# Nanobody replacements against an anthranilate 1,2-dioxygenase ferredoxin subunit

The target was the ferredoxin subunit of anthranilate 1,2-dioxygenase from Blastopirellula.

Target sequence: MFVPLARREDLLPHEVLFRVCGEEWIGLYQLGGQVFAIDARCPHAGALLTRGEVCDGVLSCPIHHWRFRLSDGKYLDEDAPRHDLRMFPIRVVDGQIEVDLPEA

Starting nanobody, numbered sequentially along the chain: QVQLQESGGGLVQPGGSLRLSCAASGDISSLVILGWYRQSPGKQRELVATIFLGGKGNHVYSVKGRFTISRENAKNAWYLQMNSLKPEDTGVYYCHALTRNDVDSWGQGTQVTVSS

All structures and binding outcomes here were computed predictions, not measurements.

## CDR1 and neighboring loops

Step 1 made the replacement Ile33→Tyr in the binder's CDR1, where isoleucine lay against the target's Trp25 and Leu48. Predicted affinity decreased relative to the starting design, which remained the incumbent. The variant could not be placed reliably on the target. A long, hydroxyl-tipped ring may have been too much for this hydrophobic spot.

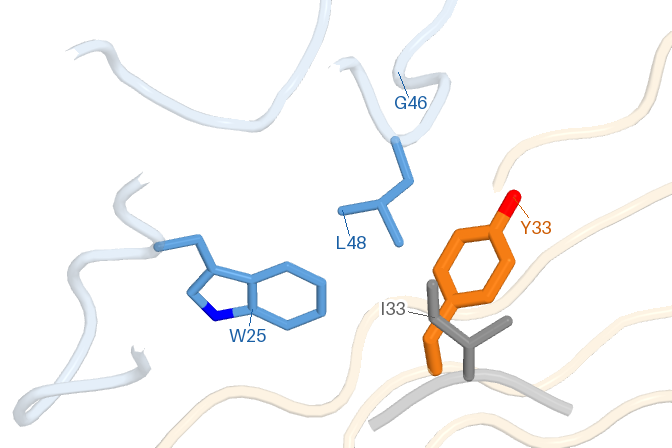
Ile33→Tyr with the target's Trp25, Gly46 and Leu48, showing the old side chain in gray, the new in orange and target residues in blue. Dashes in these pictures mark polar contacts in a single prediction; only those that persist from model to model count as bonds in the text.

Step 2 combined Gly54→Glu/Thr99→Phe. Gly54 in CDR2 grazed the target's Arg41, and Thr99 in CDR3 grazed its Phe18. Under this pair, modelled binding was worse. No dependable pose emerged to show a salt bridge or ring stacking. Lost flexibility at 54 or added bulk at 99 could have been responsible.

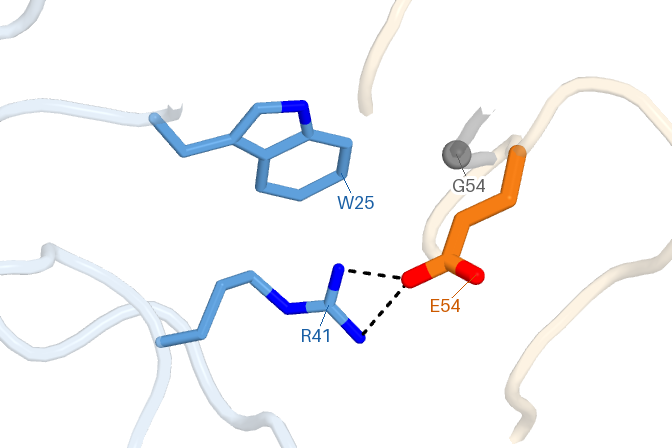
Gly54→Glu with the target's Trp25 and Arg41.

Step 3 tried Val32→Tyr in CDR1, where valine rested on the target's Phe18. Predicted recognition was poorer than in the incumbent, and the binder's position became uncertain. The contact with Phe18 perhaps suited a compact side chain better than a second ring.

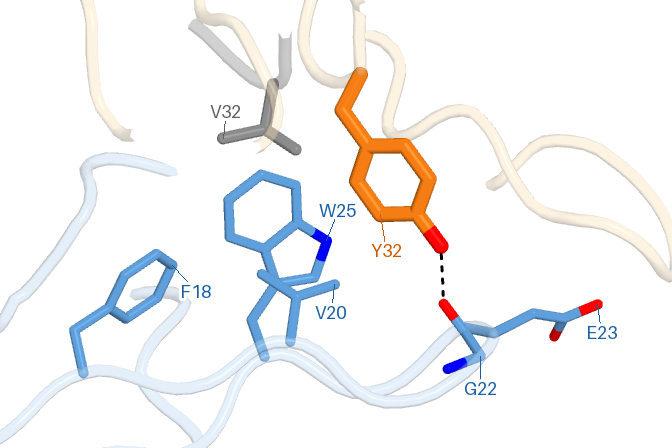
Val32→Tyr with the target's Phe18, Val20 and Trp25.

Step 4 introduced Lys56→Leu in CDR2, where lysine only brushed the target's Glu23. The computed hold on the target loosened, and no clear binding mode remained. Leucine removed a positive charge near an acidic residue, which may have mattered even without close contact.

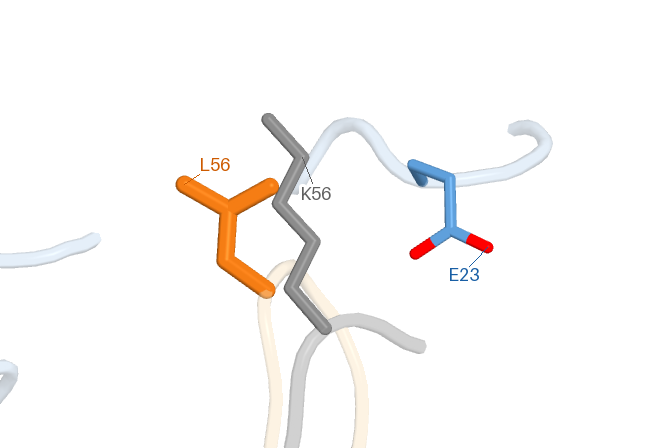
Lys56→Leu with the target's Glu23.

## CDR3 and the target's Phe18 and Arg51

Step 5 paired Arg100→Phe/Asp102→Leu in CDR3. Arg100 leaned on the target's Val20, while Asp102 lay on its Phe18 and formed a salt bridge with its Arg51. My read of the prediction was a probable loss in affinity. The complex was too uncertain to interpret. Leucine could not have kept the salt bridge, but the two replacements were confounded.

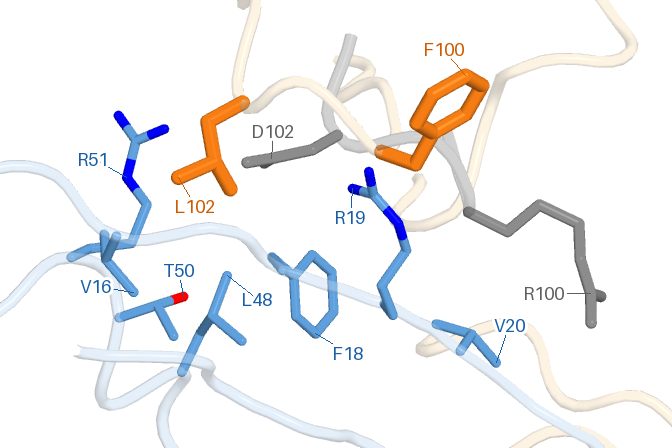
Arg100→Phe/Asp102→Leu with the target's Phe18, Val20 and Arg51.

Step 6 tested Leu53→Phe/Leu98→Ile. Leu53 in CDR2 lightly touched the target's Trp25 and Arg41, and Leu98 in CDR3 packed against its Phe18 and Arg51. The variant likely ranked below the incumbent in predicted binding. It had no trustworthy pose, so contacts could not explain why two hydrophobic swaps fared poorly.

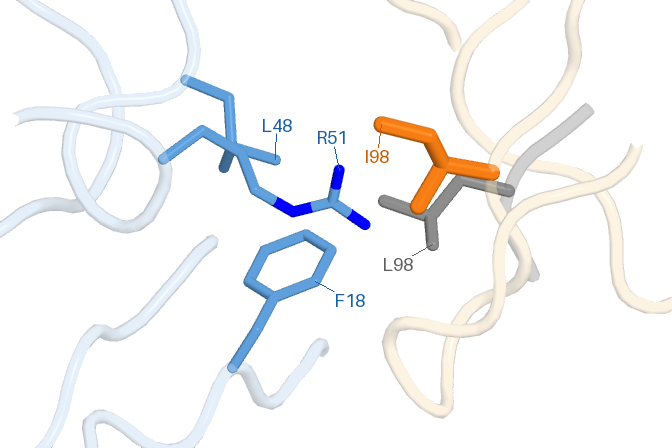
Leu98→Ile with the target's Phe18, Leu48 and Arg51.

Step 7 made Asp102→Phe alone, replacing the binder's aspartate that met the target's Phe18 and Arg51. Expected affinity decreased against the incumbent, and the model settled on no convincing arrangement. This isolated position 102 and suggested that pairing with Arg51 was worth more than offering Phe18 an aromatic neighbor.

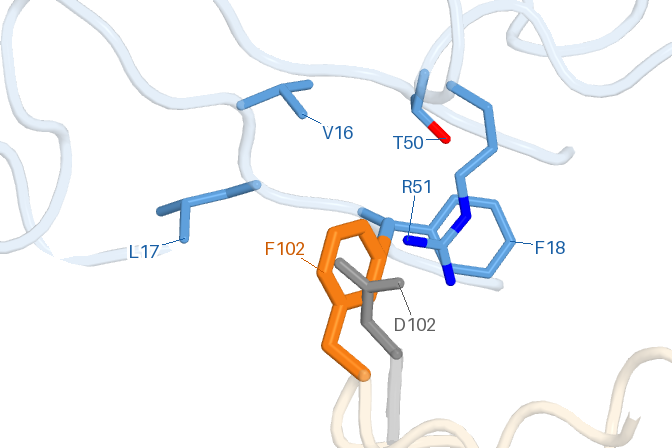
Asp102→Phe with the target's Phe18 and Arg51.

Step 8 joined Gly57→Tyr/Asp102→Val. Gly57 in CDR2 skimmed the target's Arg41, and Asp102 still bridged to its Arg51. Predicted binding was worse, with the pose unresolved. Valine is far smaller than phenylalanine, so lost charge seemed the common problem at 102, though tyrosine at 57 may also have interfered.

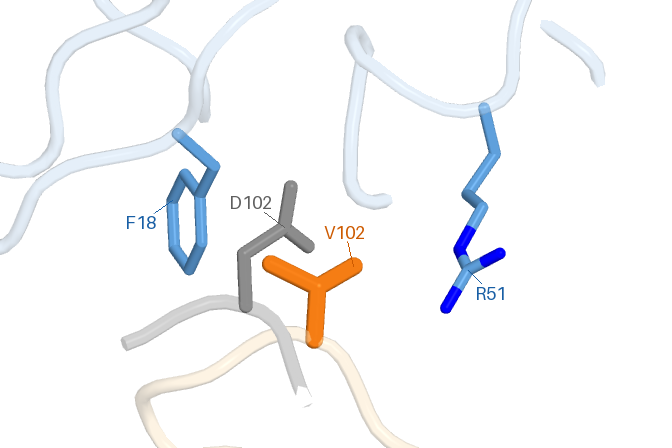
Asp102→Val with the target's Phe18 and Arg51.

## CDR2 and the target's Gly22–Glu23 loop

Step 9 combined Leu31→Ile/Gly55→Asp/Gly57→Ser. Leu31 in CDR1 had no consistent target contact, while Gly55 and Gly57 in CDR2 grazed the target's Glu23 and Arg41, respectively. Modelled recognition improved, and this variant became the incumbent.

Ile31 still made no regular contact. Asp55 settled against the target's Gly22 and made a backbone hydrogen bond to Glu23, as did the binder's Lys56, and Ser57 also hydrogen-bonded to Glu23. The binder's Val32 gained packing on Val20 and its Phe52 on Arg41. In exchange, its Phe52, Tyr61 and Arg100 let go of the target's Ala47, Ile63 and Val20, respectively. The hydrogen bonds around Glu23 probably anchored CDR2, although no single replacement could be credited.

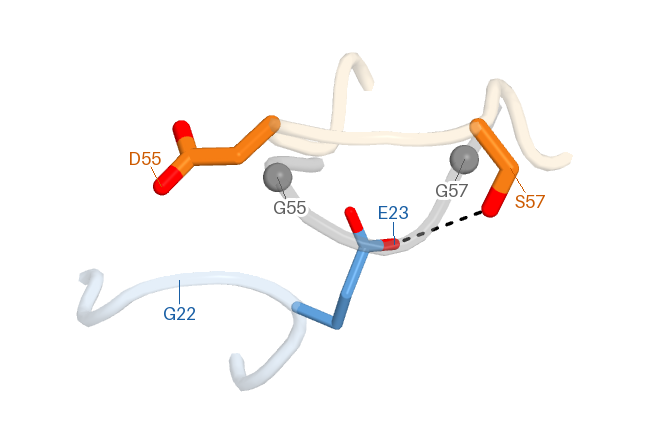
Gly55→Asp/Gly57→Ser with the target's Gly22 and Glu23, the two designs superimposed.

Step 10 tried Leu53→Tyr/Gly54→Ser in CDR2. Leu53 was in faint contact with the target's Trp25, and Gly54 with its Gly22, Glu23 and Trp25. The predicted hold loosened sharply, leaving no credible pose. Either a ring at 53 or a side chain at 54 may have distorted the loop beside its new hydrogen bonds.

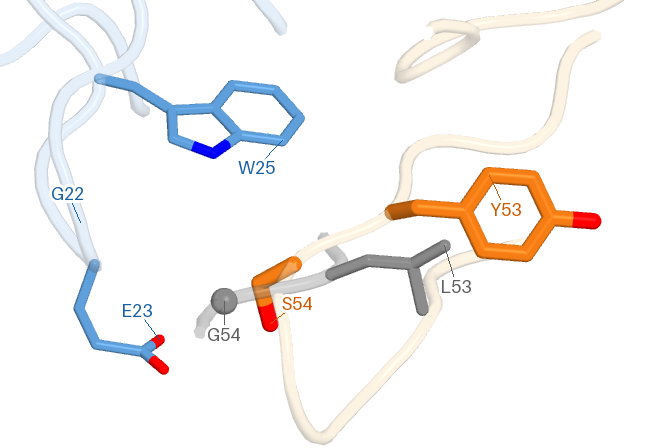
Leu53→Tyr/Gly54→Ser with the target's Gly22, Glu23 and Trp25.

Step 11 made Asp55→Glu/Ser57→Gly. The binder's Asp55 sat on the target's Gly22, and both old residues hydrogen-bonded to its Glu23. I read the prediction as a probable loss in affinity. Glu55 kept the packing and backbone bond but brought its negative charge close to Glu23, while Gly57 lost the hydrogen bond. Repulsion, the missing hydroxyl or both could have explained the result.

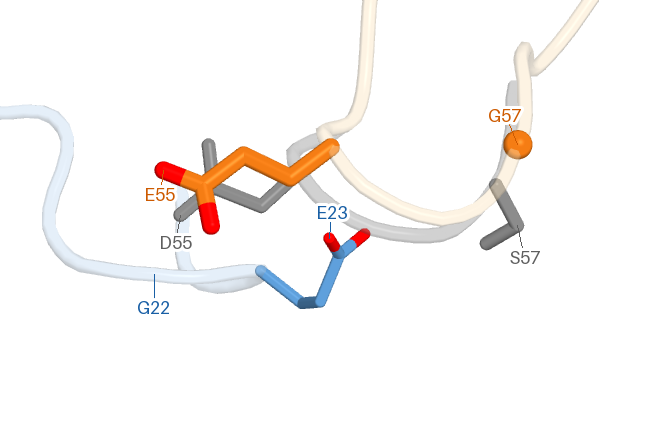
Asp55→Glu/Ser57→Gly with the target's Gly22 and Glu23.

Step 12 combined Lys56→His/Asp102→Val/Asp104→Trp. The binder's Lys56 lay against the target's Glu23 and made a backbone hydrogen bond to it. Both CDR3 aspartates formed salt bridges with the target's Arg51, and Asp102 also touched its Phe18. In predicted binding, the variant likely ranked far below the incumbent. Its placement was unreliable, plausibly because Arg51 lost both partners while position 56 lost most of its charge.

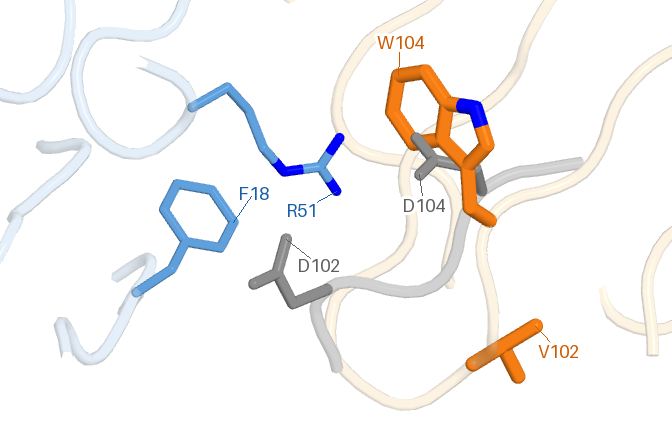
Asp102→Val/Asp104→Trp with the target's Phe18 and Arg51, the two designs superimposed.

Step 13 paired Gly54→Ser/Lys56→Pro. The binder's Gly54 skirted the target's Gly22, Glu23 and Trp25, and Lys56 had its backbone bond to Glu23. Computed affinity fell steeply relative to the incumbent, and no well-defined complex formed. Proline lacks both a backbone NH and a charge, and serine is less flexible than glycine, so either could have upset the loop.

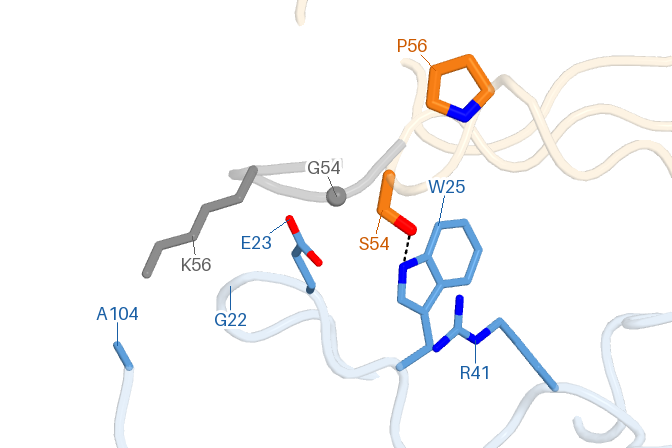
Gly54→Ser/Lys56→Pro with the target's Gly22, Glu23 and Trp25.

## The surface around the target's Trp25 and Leu48

Step 14 made Phe52→Trp in CDR2, where phenylalanine packed against the target's Trp25, Arg41 and Gly46. Under this replacement, predicted binding was far better, and the variant became the incumbent.

Trp52 kept those contacts, reached the target's Ala40 and Leu48, and hydrogen-bonded to the backbone of Gly46. In the binder's framework, Leu47 gained packing on the target's Ala47 and Tyr61 on its Arg41, while the binder's Ile33 eased off Leu48. The indole probably filled the site more fully while supplying an NH donor that phenylalanine lacked.

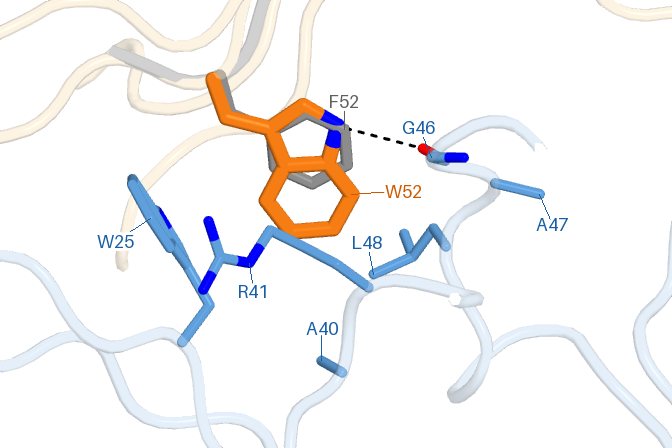
Phe52→Trp with the target's Trp25, Ala40, Arg41, Gly46 and Leu48.

Step 15 tested Ser57→Arg, where the binder's serine bonded to the target's Glu23 through both backbone and side chain. Modelled recognition was far poorer than in the incumbent, and the pose became doubtful. Although opposite in charge to Glu23, arginine was probably too long to reproduce serine's close hydrogen bonding.

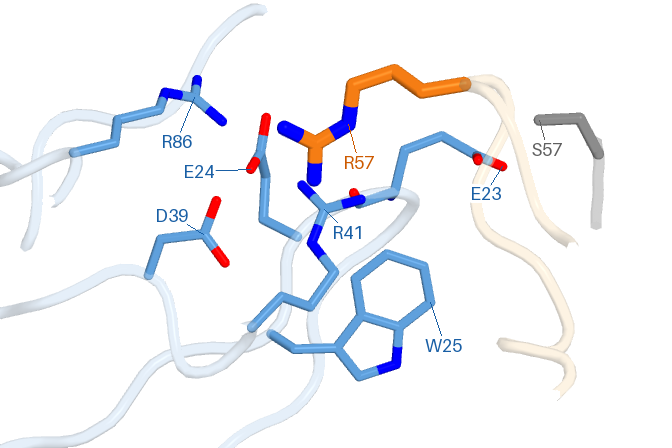
Ser57→Arg with the target's Glu23, Trp25 and Arg41, the two designs superimposed.

Step 16 combined Ile33→Leu/Lys56→Arg. The binder's Ile33 by then only brushed the target's Phe18 and Leu48, and Lys56 retained its backbone bond to Glu23. The predicted hold tightened, and the variant became the incumbent.

Leu33 packed against Leu48, and Arg56 preserved the backbone bond and positive charge. The binder's Leu47 also reached the target's Ala45, and Trp52 reached its Phe18. Leucine's different branching may have fitted better beside the tryptophan, but the two replacements were not separated.

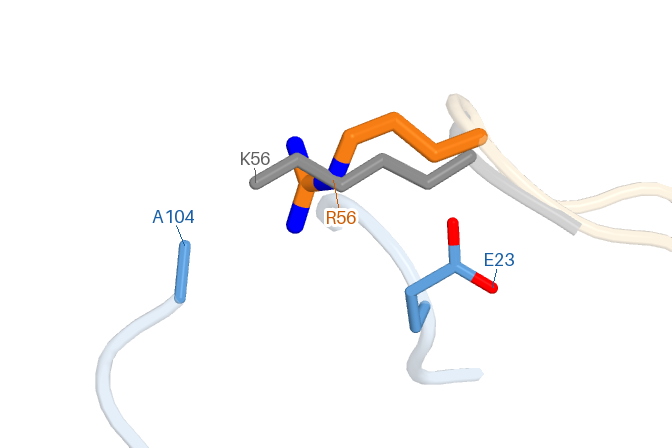
Lys56→Arg with the target's Glu23 and Ala104.

## The assembled interface

The best design carried Leu31→Ile/Ile33→Leu/Phe52→Trp/Gly55→Asp/Lys56→Arg/Gly57→Ser. Its interface was modelled with confidence, and its predicted binding was far better than the starting design's.

Final sequence: QVQLQESGGGLVQPGGSLRLSCAASGDISSIVLLGWYRQSPGKQRELVATIWLGDRSNHVYSVKGRFTISRENAKNAWYLQMNSLKPEDTGVYYCHALTRNDVDSWGQGTQVTVSS

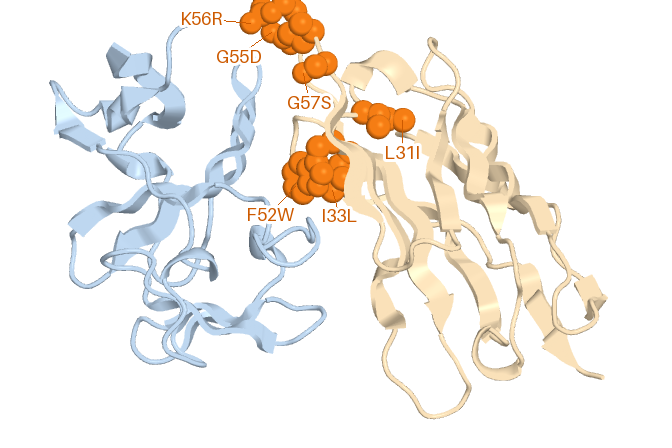
The whole final complex, with the target in pale blue, the binder in pale orange and side chains differing from the start as orange spheres.

The predictions favored tryptophan at binder position 52, spanning the target's Phe18, Trp25, Ala40, Arg41 and Leu48 and hydrogen-bonding to the Gly46 backbone. Around it they favored aliphatic side chains: Val32 on the target's Phe18 and Val20, Leu33 on its Leu48, and Leu98 on its Phe18 and Leu48. The framework's Leu47 and Tyr61, never varied, covered the target's Ala45–Ala47 stretch.

At the target's Glu23, they favored hydrogen bonds from a short Asp55, a basic residue at 56 and a small Ser57, joined by the binder's unchanged His59. At the target's Arg51, they favored keeping the acidic Asp102 and Asp104.

The predictions argued against tyrosine at 32 or 33, leucine at 56, arginine at 57 and hydrophobic residues at 102. Rings at 53, side chains at 54, glutamate at 55 and histidine or proline at 56 also looked unfavorable, though these were only tried alongside other replacements.